Q: The site on this Bacillota nucleotidyltransferase domain-containing protein mixes greasy side chains with charged residues and exposed backbone. How does a binder cover the first without leaving the polar groups short of partners? Mine is a nanobody, numbered sequentially rather than by an antibody scheme.

Target: MNEKTALLDALRDGIVRLCAPCRIYVFNQKSSPSGEVTAVKLCVIVPGGDPRETESRLYVQLESDLPFDLLVYTQEEWDRLLQTRLSFARHIRETGRLLYAAD

Starting nanobody: QVQLQESGGGLVQPGGSLRLSCAASGRTSSAKNLSWFRQAPGKEREFVAVAYWIGGVAFYADSVQGRFTVSRDDAKNTVYLQMNSLKPEDTAVYYCAISYYPDWPTELYYWGQGTQVTVSS

The two are predicted to dock like this:
Amino acid sequence: MNEKTALLDALRDGIVRLCAPCRIYVFNQKSSPSGEVTAVKLCVIVPGGDPRETESRLYVQLESDLPFDLLVYTQEEWDRLLQTRLSFARHIRETGRLLYAAD
Amino acid sequence: QVQLQESGGGLVQPGGSLRLSCAASGRTSSAKNLSWFRQAPGKEREFVAVAYWIGGVAFYADSVQGRFTVSRDDAKNTVYLQMNSLKPEDTAVYYCAISYYPDWPTELYYWGQGTQVTVSS
């Protein structure tokens, strides 16, 4: 267990439990000089539903000591936006770090 | 609940520079991005630049890449478009627009009133 990522690991696990995502990307991360993660911005891709409702539910229900921001896309939105030049989704896909993928 | 006002347009010779401002008031703290668009007479409105604030990145249309730069002054609640090496084909009304989520369709954006830029000898 990596203590420097323990808060991020817990946040990831909470998101997975609450909304069963397809994938989670990190598109921004802040770390201390010692390498501890101190803030993150996460992109959560879910199978369906209303992504605004899912985002709100996650903000209400997640318990985390790690400061975070979330973006939620449905898989259909995500797939469409990857075909769109200069979309933020495409930027995340090309430069972000994969934190979680469902099998 | 958000109001946007562009300024800084005008007449400039080819090769010149202008800096456009987009002053925002109202509900601005939750905006995720700001875009610049332009529309020449008889043409469709076209994308110029987007700054995705949540991601700390900016992207530009190919026609302006390297000549235009977006920047922000948080103290003034104002975003700028620095336009260098202007060409006659840059002549248009320039609009700023904001969105509360990245990648929203443009019909959901909040638009300013526009400022005219004319590049002519």
């Amino acid at each position: 267990m990596n203590e420097k990522t323990a808060l991020l690991d817990a946040l990831r696990d909470g998101i997975v439990r609450l909304c069963a995502p397809c994938r989670i990307y990190v598109f921004n991360q802040k770390s201390s000089p010692s390498g501890e993660v101190t803030a993150v911005k996460l992109c959560v891709i879910v199978p369906g539903g209303d992504p605004r409702e899912t985002e709100s539910r996650l903000y209400v229900q997640l318990e985390s000591d790690l400061p975070f921001d979330l973006l939620v896309y449905t898989q259909e939105e995500w797939d469409r936006l990857l075909q769109t030049r200069l979309s933020f989704a495409r930027h995340i896909r090309e430069t972000g770090r994969l934190l979680y993928a469902a099998d | 609940q958000v109001q946007l006002q562009e300024s800084g347009g005008g007449l400039v010779q080819p090769g010149g520079s202008l800096r456009l401002s987009c002053a925002a008031s109202g509900r601005t703290s939750s905006a995720k991005n700001l875009s610049w668009f332009r529309q020449a007479p008889g043409k469709e409105r076209e994308f110029v630049a987007v700054a995705y604030w949540i991601g700390g990145v900016a992207f530009y249309a190919d026609s302006v890449q390297g000549r235009f730069t977006v920047s922000r002054d948080d103290a003034k609640n104002t975003v700028y478009l620095q336009m260098n090496s202007l060409k006659p084909e840059d002549t248009a009304v320039y609009y700023c627009a904001i969105s509360y989520y990245p990648d929203w369709p443009t019909e959901l954006y909040y638009w300013g009133q526009g400022t005219q830029v004319t590049v002519s000898s």

A: The structures and binding outcomes here are all predictions, with no measurements behind them. The nanobody starts with CDR2 and CDR3 against the target's L86–H91 stretch and nearby strands. Each variant is built on, and compared with, the best design so far, called the reference.

Q: What is the expected effect of Y109L on binding?

A: Y109, in CDR3, has no lasting target contact. The mutation is expected to diminish binding. Leucine makes none either, but binder D103 loses its hydrogen bond to target Y73, and binder P102 leaves target F88. The loop may shift, at a cost that a new salt bridge from binder K32 to target E55 cannot repay.

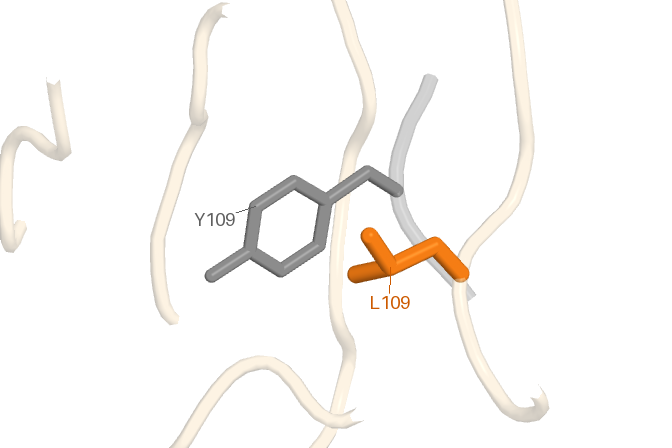
Y109L is shown with the old side chain gray and the new one orange; target residues, blue in close-ups, are too distant to appear here. The close-ups each come from a single predicted structure, whose polar contacts are dashed; the text counts only contacts that most of the models share.

Q: Can you predict how Y52P/F59L affects complex formation?

A: In CDR2, Y52 hydrogen-bonds to the backbone of target L86 and F88, while F59 rests against target L86 and H91. Complex formation is predicted to be strongly disfavoured. No reliable pose emerges; losing both rings probably strips cover from this patch.

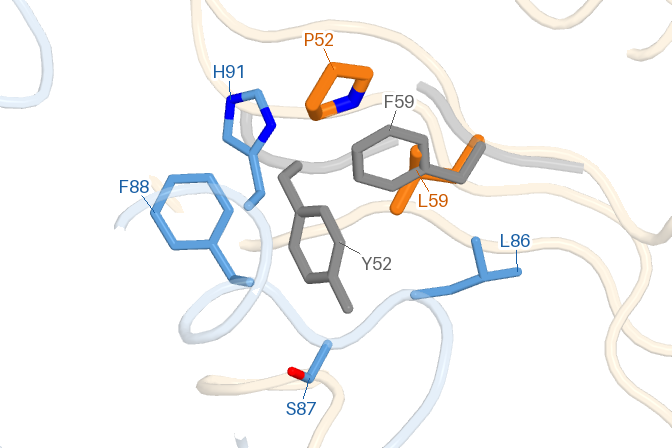
Y52P/F59L is overlaid on the reference pose beside target L86, S87, F88 and H91.

Q: CDR2's V57 touches target H91. Does V57A weaken the interaction?

A: Yes, it is predicted to weaken it greatly. Alanine still reaches that histidine, but binder Y52 and F59 lose their contacts with target L86. Valine's bulk may position its neighbours.

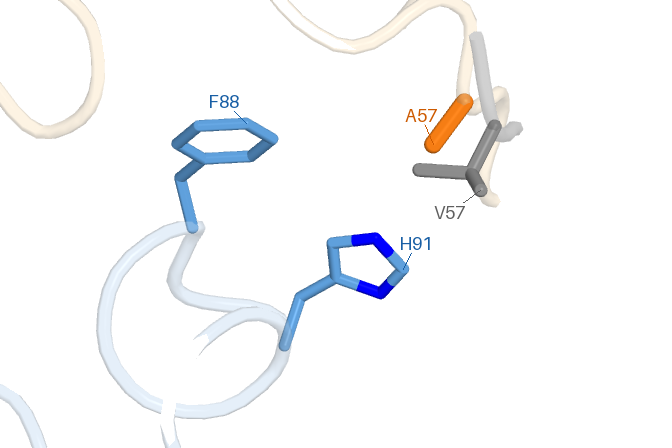
V57A appears with target F88 and H91.

Q: What should I expect from Y52F/D103G?

A: Y52 bonds to the target backbone. CDR3's D103 hydrogen-bonds to target Y73 and the backbone of F88 and A89. Binding is expected to fall sharply. The pose becomes uncertain, plausibly because both mutations remove hydrogen-bonding groups.

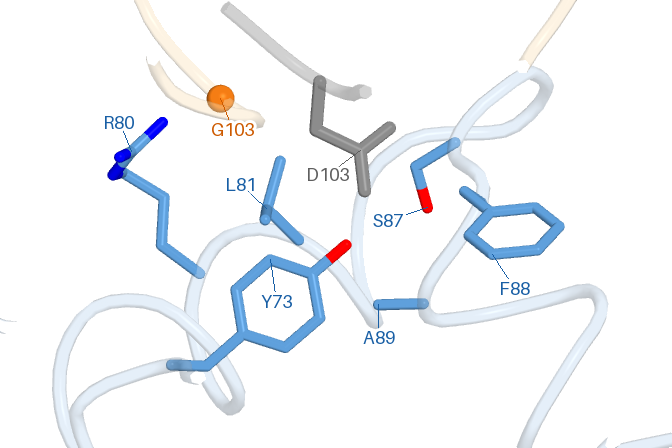
D103G is shown near target Y73, L81, F88 and A89.

Q: What is the prediction for F59Q/Y101L?

A: F59 covers target L86 and H91, and CDR3's Y101 leans on target R52. Complex formation is predicted to be strongly disfavoured. Leucine keeps the arginine contact, but glutamine misses target H91, and binder Y52 loses its bond to target L86. A looser CDR2 could contribute, though either mutation may be responsible.

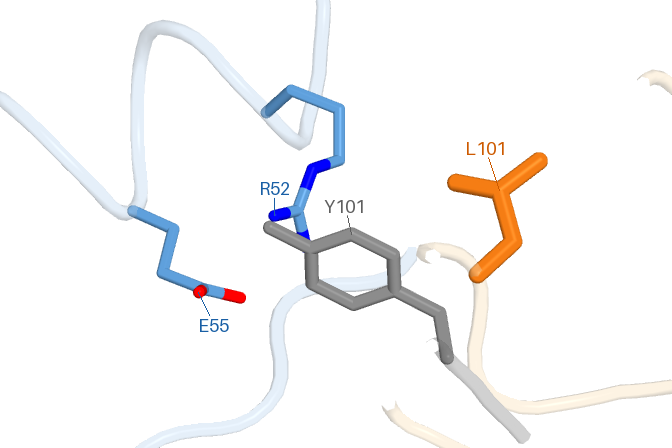
Y101L appears with target R52 and E55.

Q: Neither K32 in CDR1 nor G56 in CDR2 steadily touches the target. Does K32Y/G56D weaken the interaction?

A: No, the modelled interaction tightens, and this becomes the reference. The new residues make no lasting contact either, but binder V57 now reaches target F88. The benefit may come through loop shape, and cannot be assigned to either mutation alone.

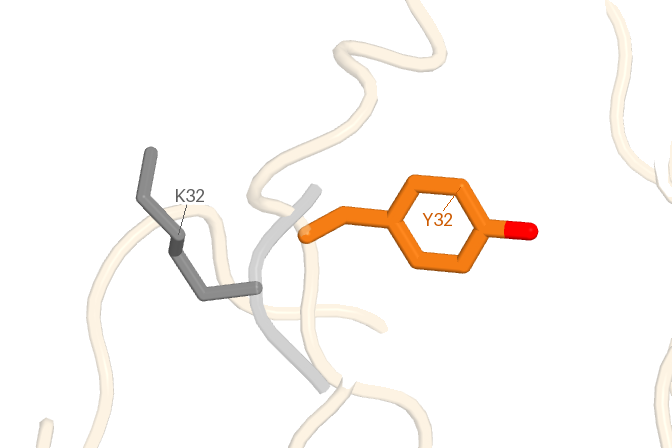
K32Y is shown with no target residue near enough to draw.

Q: How is Y52V/F59R expected to affect binding?

A: Y52 bonds to target L86's backbone and lies against F88; F59 meets target L86 and H91. Binding is expected to diminish greatly. No dependable pose results, suggesting that a short branched chain and a flexible cation cannot together replace the rings.

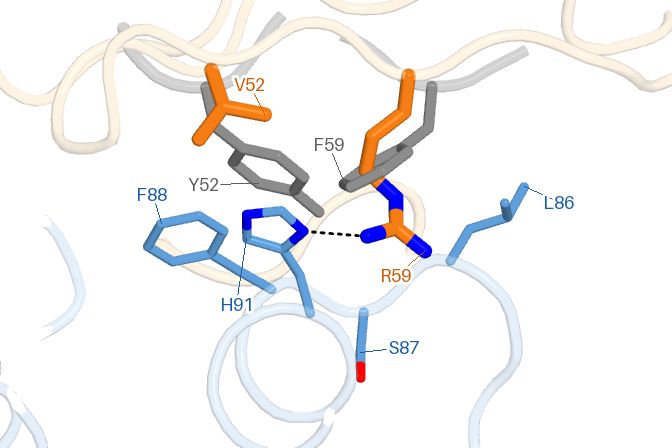
Y52V/F59R appears with target L86, S87, F88 and H91.

Q: What outcome do you predict for P102W/D103W?

A: CDR3's P102 nestles against target L71 and F88, beside the hydrogen bonds of binder D103. Complex formation is predicted to be heavily disfavoured. The nanobody cannot be placed reliably; two indoles probably crowd a space suited to small residues.

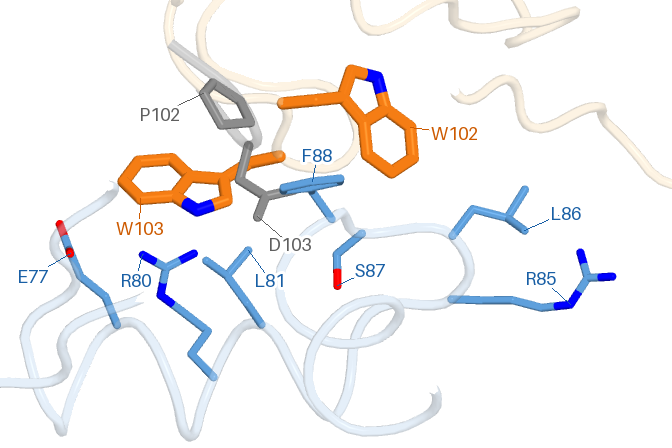
P102W/D103W is overlaid on the reference pose near target L81, L86, S87 and F88.

Q: L108, in CDR3, has no steady target partner. Does L108D weaken the interaction?

A: Yes, predicted binding weakens. Aspartate finds no partner either, although binder Y101 gains a hydrogen bond to target V72's backbone. The contacts do not explain the decline.

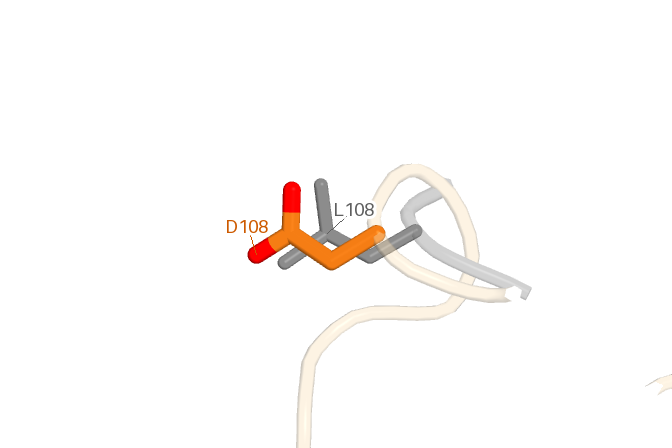
L108D is shown with no target residue in range.

Q: What is the expected effect of F59D/Y101T?

A: F59 lies against target L86 and H91, and Y101 against target R52. Much weaker binding is expected. No trustworthy pose emerges. Putting a charge beside leucine and shortening the CDR3 side chain could both be costly.

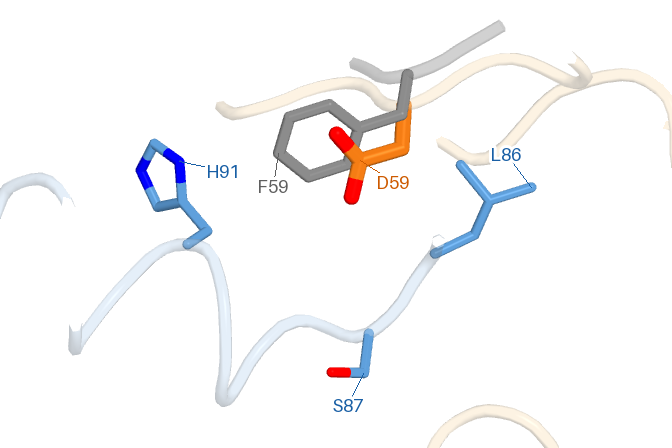
F59D appears with target L86, S87 and H91.

Q: How would Y100Q affect complex formation?

A: Y100, in CDR3, makes no persistent target contact. Complex formation is predicted to be favoured, and Y100Q joins K32Y/G56D in the reference. Glutamine also stays off the target, but binder Y101 gains packing and a hydrogen bond with target E55, and binder I54 now packs against target K41. The mutation may let the neighbouring tyrosine settle better.

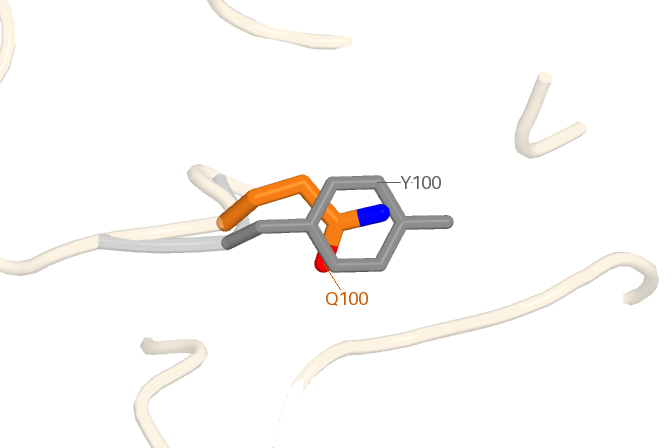
Y100Q is shown with no target residue close enough to include.

Q: CDR2's G55 grazes target F27 and F88, while binder D103 bonds to target Y73, F88 and A89. Does G55I/D103I weaken the interaction?

A: Yes, severely, in the prediction. The binding mode is unresolved. Isoleucine cannot supply aspartate's hydrogen bonds, and may also be too bulky for glycine's place.

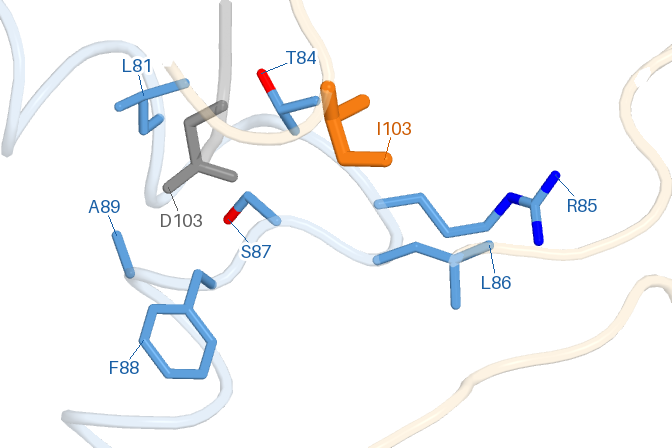
D103I appears near target L81, S87, F88 and A89.

Q: What should D56S/P102L do to binding?

A: D56 has no steady contact, whereas P102 touches target L71 and F88. Binding is expected to drop steeply, with no convincing pose. Losing proline's rigidity could unsettle CDR3, but the serine's share is unknown.

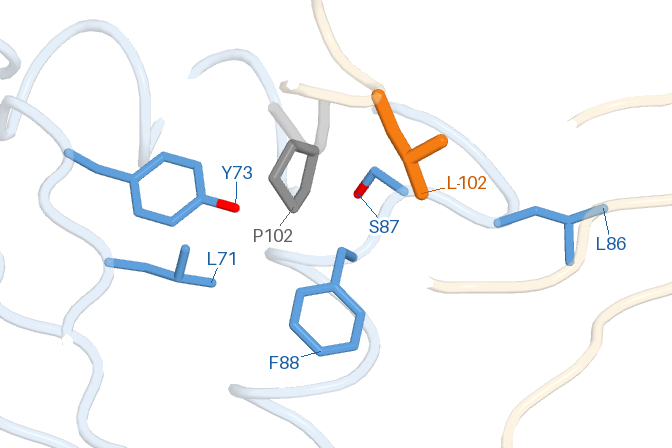
P102L is overlaid on the reference pose near target L71, Y73 and F88.

Q: What do you predict for Y52W?

A: Y52 bonds to target L86's backbone and rests on S87 and F88. The mutation is predicted to leave complex formation essentially unaffected, so the reference stays. Tryptophan lies against all three target residues without that bond, and binder V57 leaves target F88. Broader packing may offset those losses.

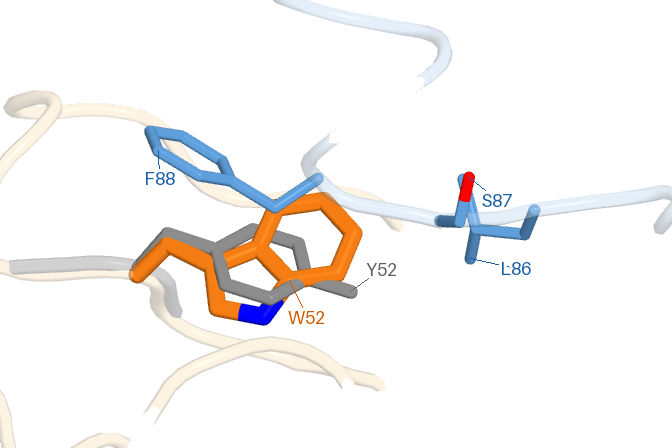
Y52W appears with target L86, S87 and F88.

Q: Besides bonding to target Y73, F88 and A89, D103 touches target L81 and S87. Does D103S weaken the interaction?

A: Yes, the computed interaction is weaker. Serine only brushes target E77 and L81, and binder I54 loses packing with target K41 and L71. Binder P102's backbone picks up a bond to target Y73, but serine seems unable to replace a carboxylate facing backbone amides at a helix start.

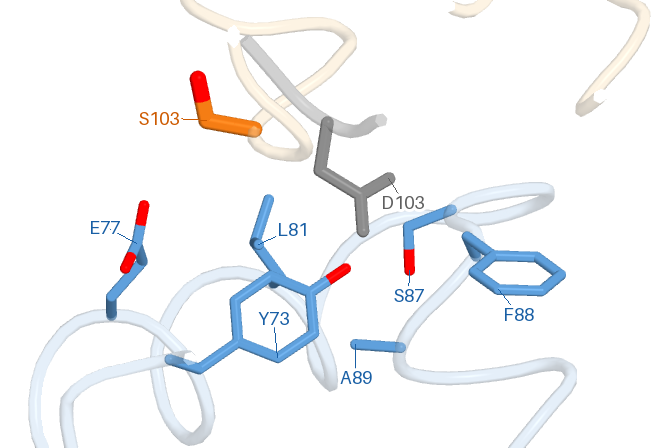
D103S appears near target Y73, E77, L81, F88 and A89.

Q: What effect is expected from G55K/Y101W?

A: G55 skims target F27 and F88. In this reference, Y101 hydrogen-bonds to target R52, E55 and the V72 backbone, and touches L71. Binding is expected to diminish greatly, and the pose is uncertain. Tryptophan lacks the hydroxyl, and lysine may crowd CDR2.

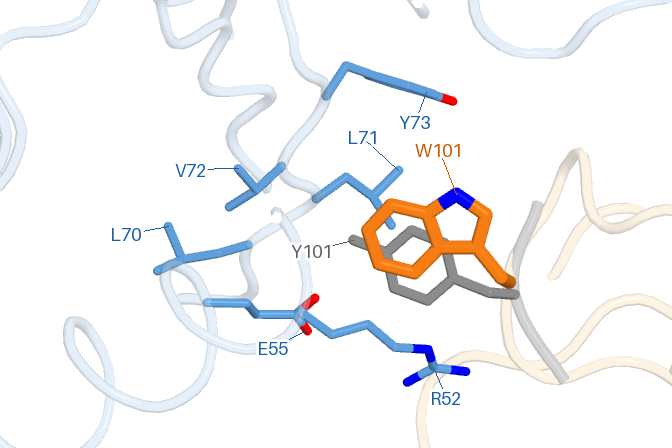
Y101W appears near target R52, E55, L71 and V72.

Q: And how would Y101S affect complex formation?

A: It replaces that same tyrosine, which spans target R52, E55 and V72. Complex formation is predicted to be strongly disfavoured, with no reliable placement. Serine keeps a hydroxyl, so the ring's reach and packing probably matter.

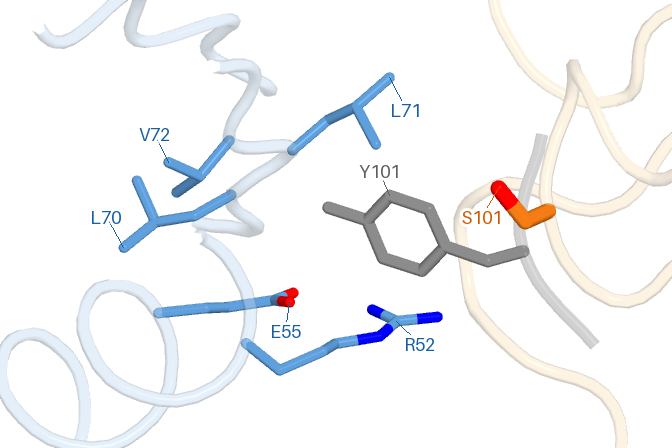
Y101S is shown beside target R52, E55, L71 and V72.

Q: Does D103K weaken the interaction, given that D103 bonds to target Y73 and the F88 and A89 backbone?

A: Yes, it is predicted to weaken it greatly. No credible pose remains. Lysine is longer, positive and a hydrogen-bond donor, probably a poor match for those amides.

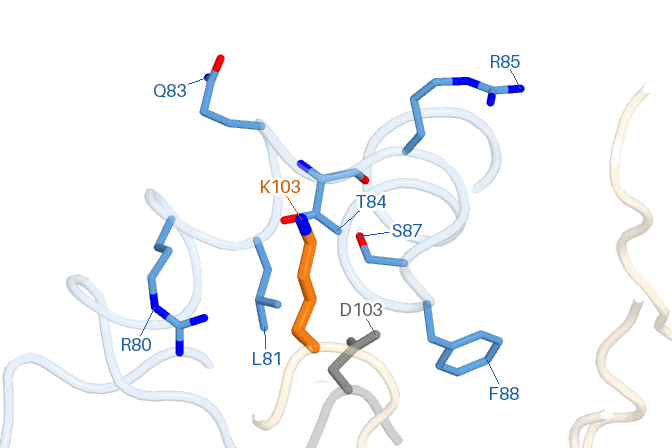
D103K is overlaid on the reference pose near target R80, L81, S87 and F88.

Q: What is the expected effect of Y52R/F59W?

A: Together, Y52 and F59 cover target L86, S87, F88 and H91. Binding is expected to fall sharply, leaving no well-defined pose. Arginine's charge may not suit this largely nonpolar patch, or tryptophan may not fit; the pair cannot tell us which.

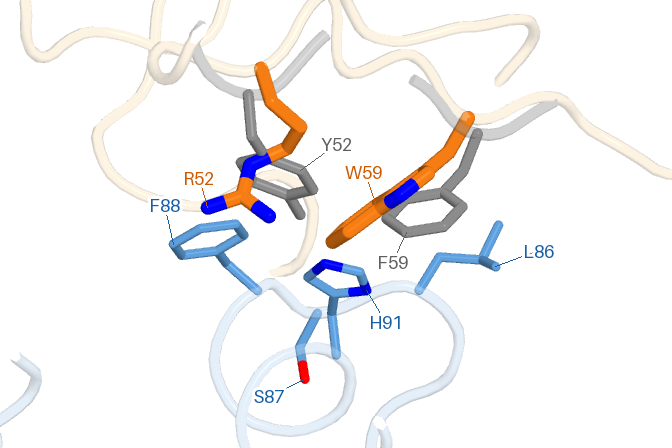
Y52R/F59W is overlaid on the reference pose beside target L86, S87, F88 and H91.

Q: Which design comes out best overall?

A: The one carrying K32Y/G56D/Y100Q, which is predicted to bind far better than the start, although none of those residues steadily touches the target.

Final nanobody: QVQLQESGGGLVQPGGSLRLSCAASGRTSSAYNLSWFRQAPGKEREFVAVAYWIGDVAFYADSVQGRFTVSRDDAKNTVYLQMNSLKPEDTAVYYCAISQYPDWPTELYYWGQGTQVTVSS

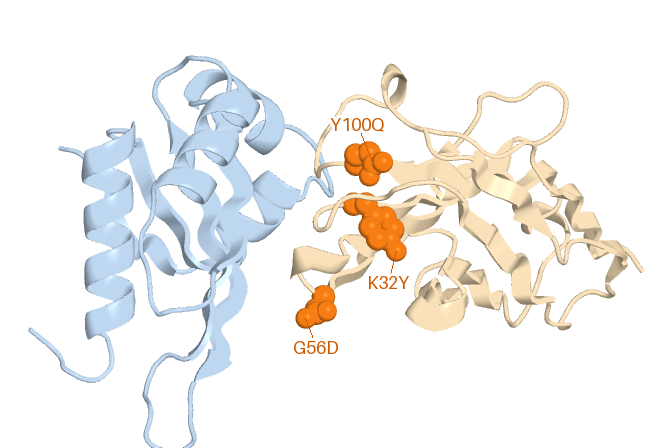
The final complex shows the target pale blue, the binder pale orange and the K32Y/G56D/Y100Q side chains as orange spheres.

Q: So what does this target want from a binder?

A: In CDR3, the predictions favour aspartate at 103 to accept hydrogen bonds from target Y73 and the F88–A89 backbone, and tyrosine at 101 to reach target R52, E55 and V72. Between them, compact P102 meets target L71 and F88.

In CDR2, they favour an aromatic at 52, tyrosine or tryptophan, against target L86–F88, with hydrophobic V57 and F59 around target H91. Binder I54 covers target F27, K41, L71 and F88, but is never varied, and F59 and P102 change only in pairs, so their requirements are less certain.

The predictions argue against shrinking binder V57 or Y101, removing or reversing the charge of D103, and replacing Y52 and F59 together. The modelled gains come from keeping this core and altering nearby loop residues, though L108D and Y109L show that positions without target contacts can carry a cost too.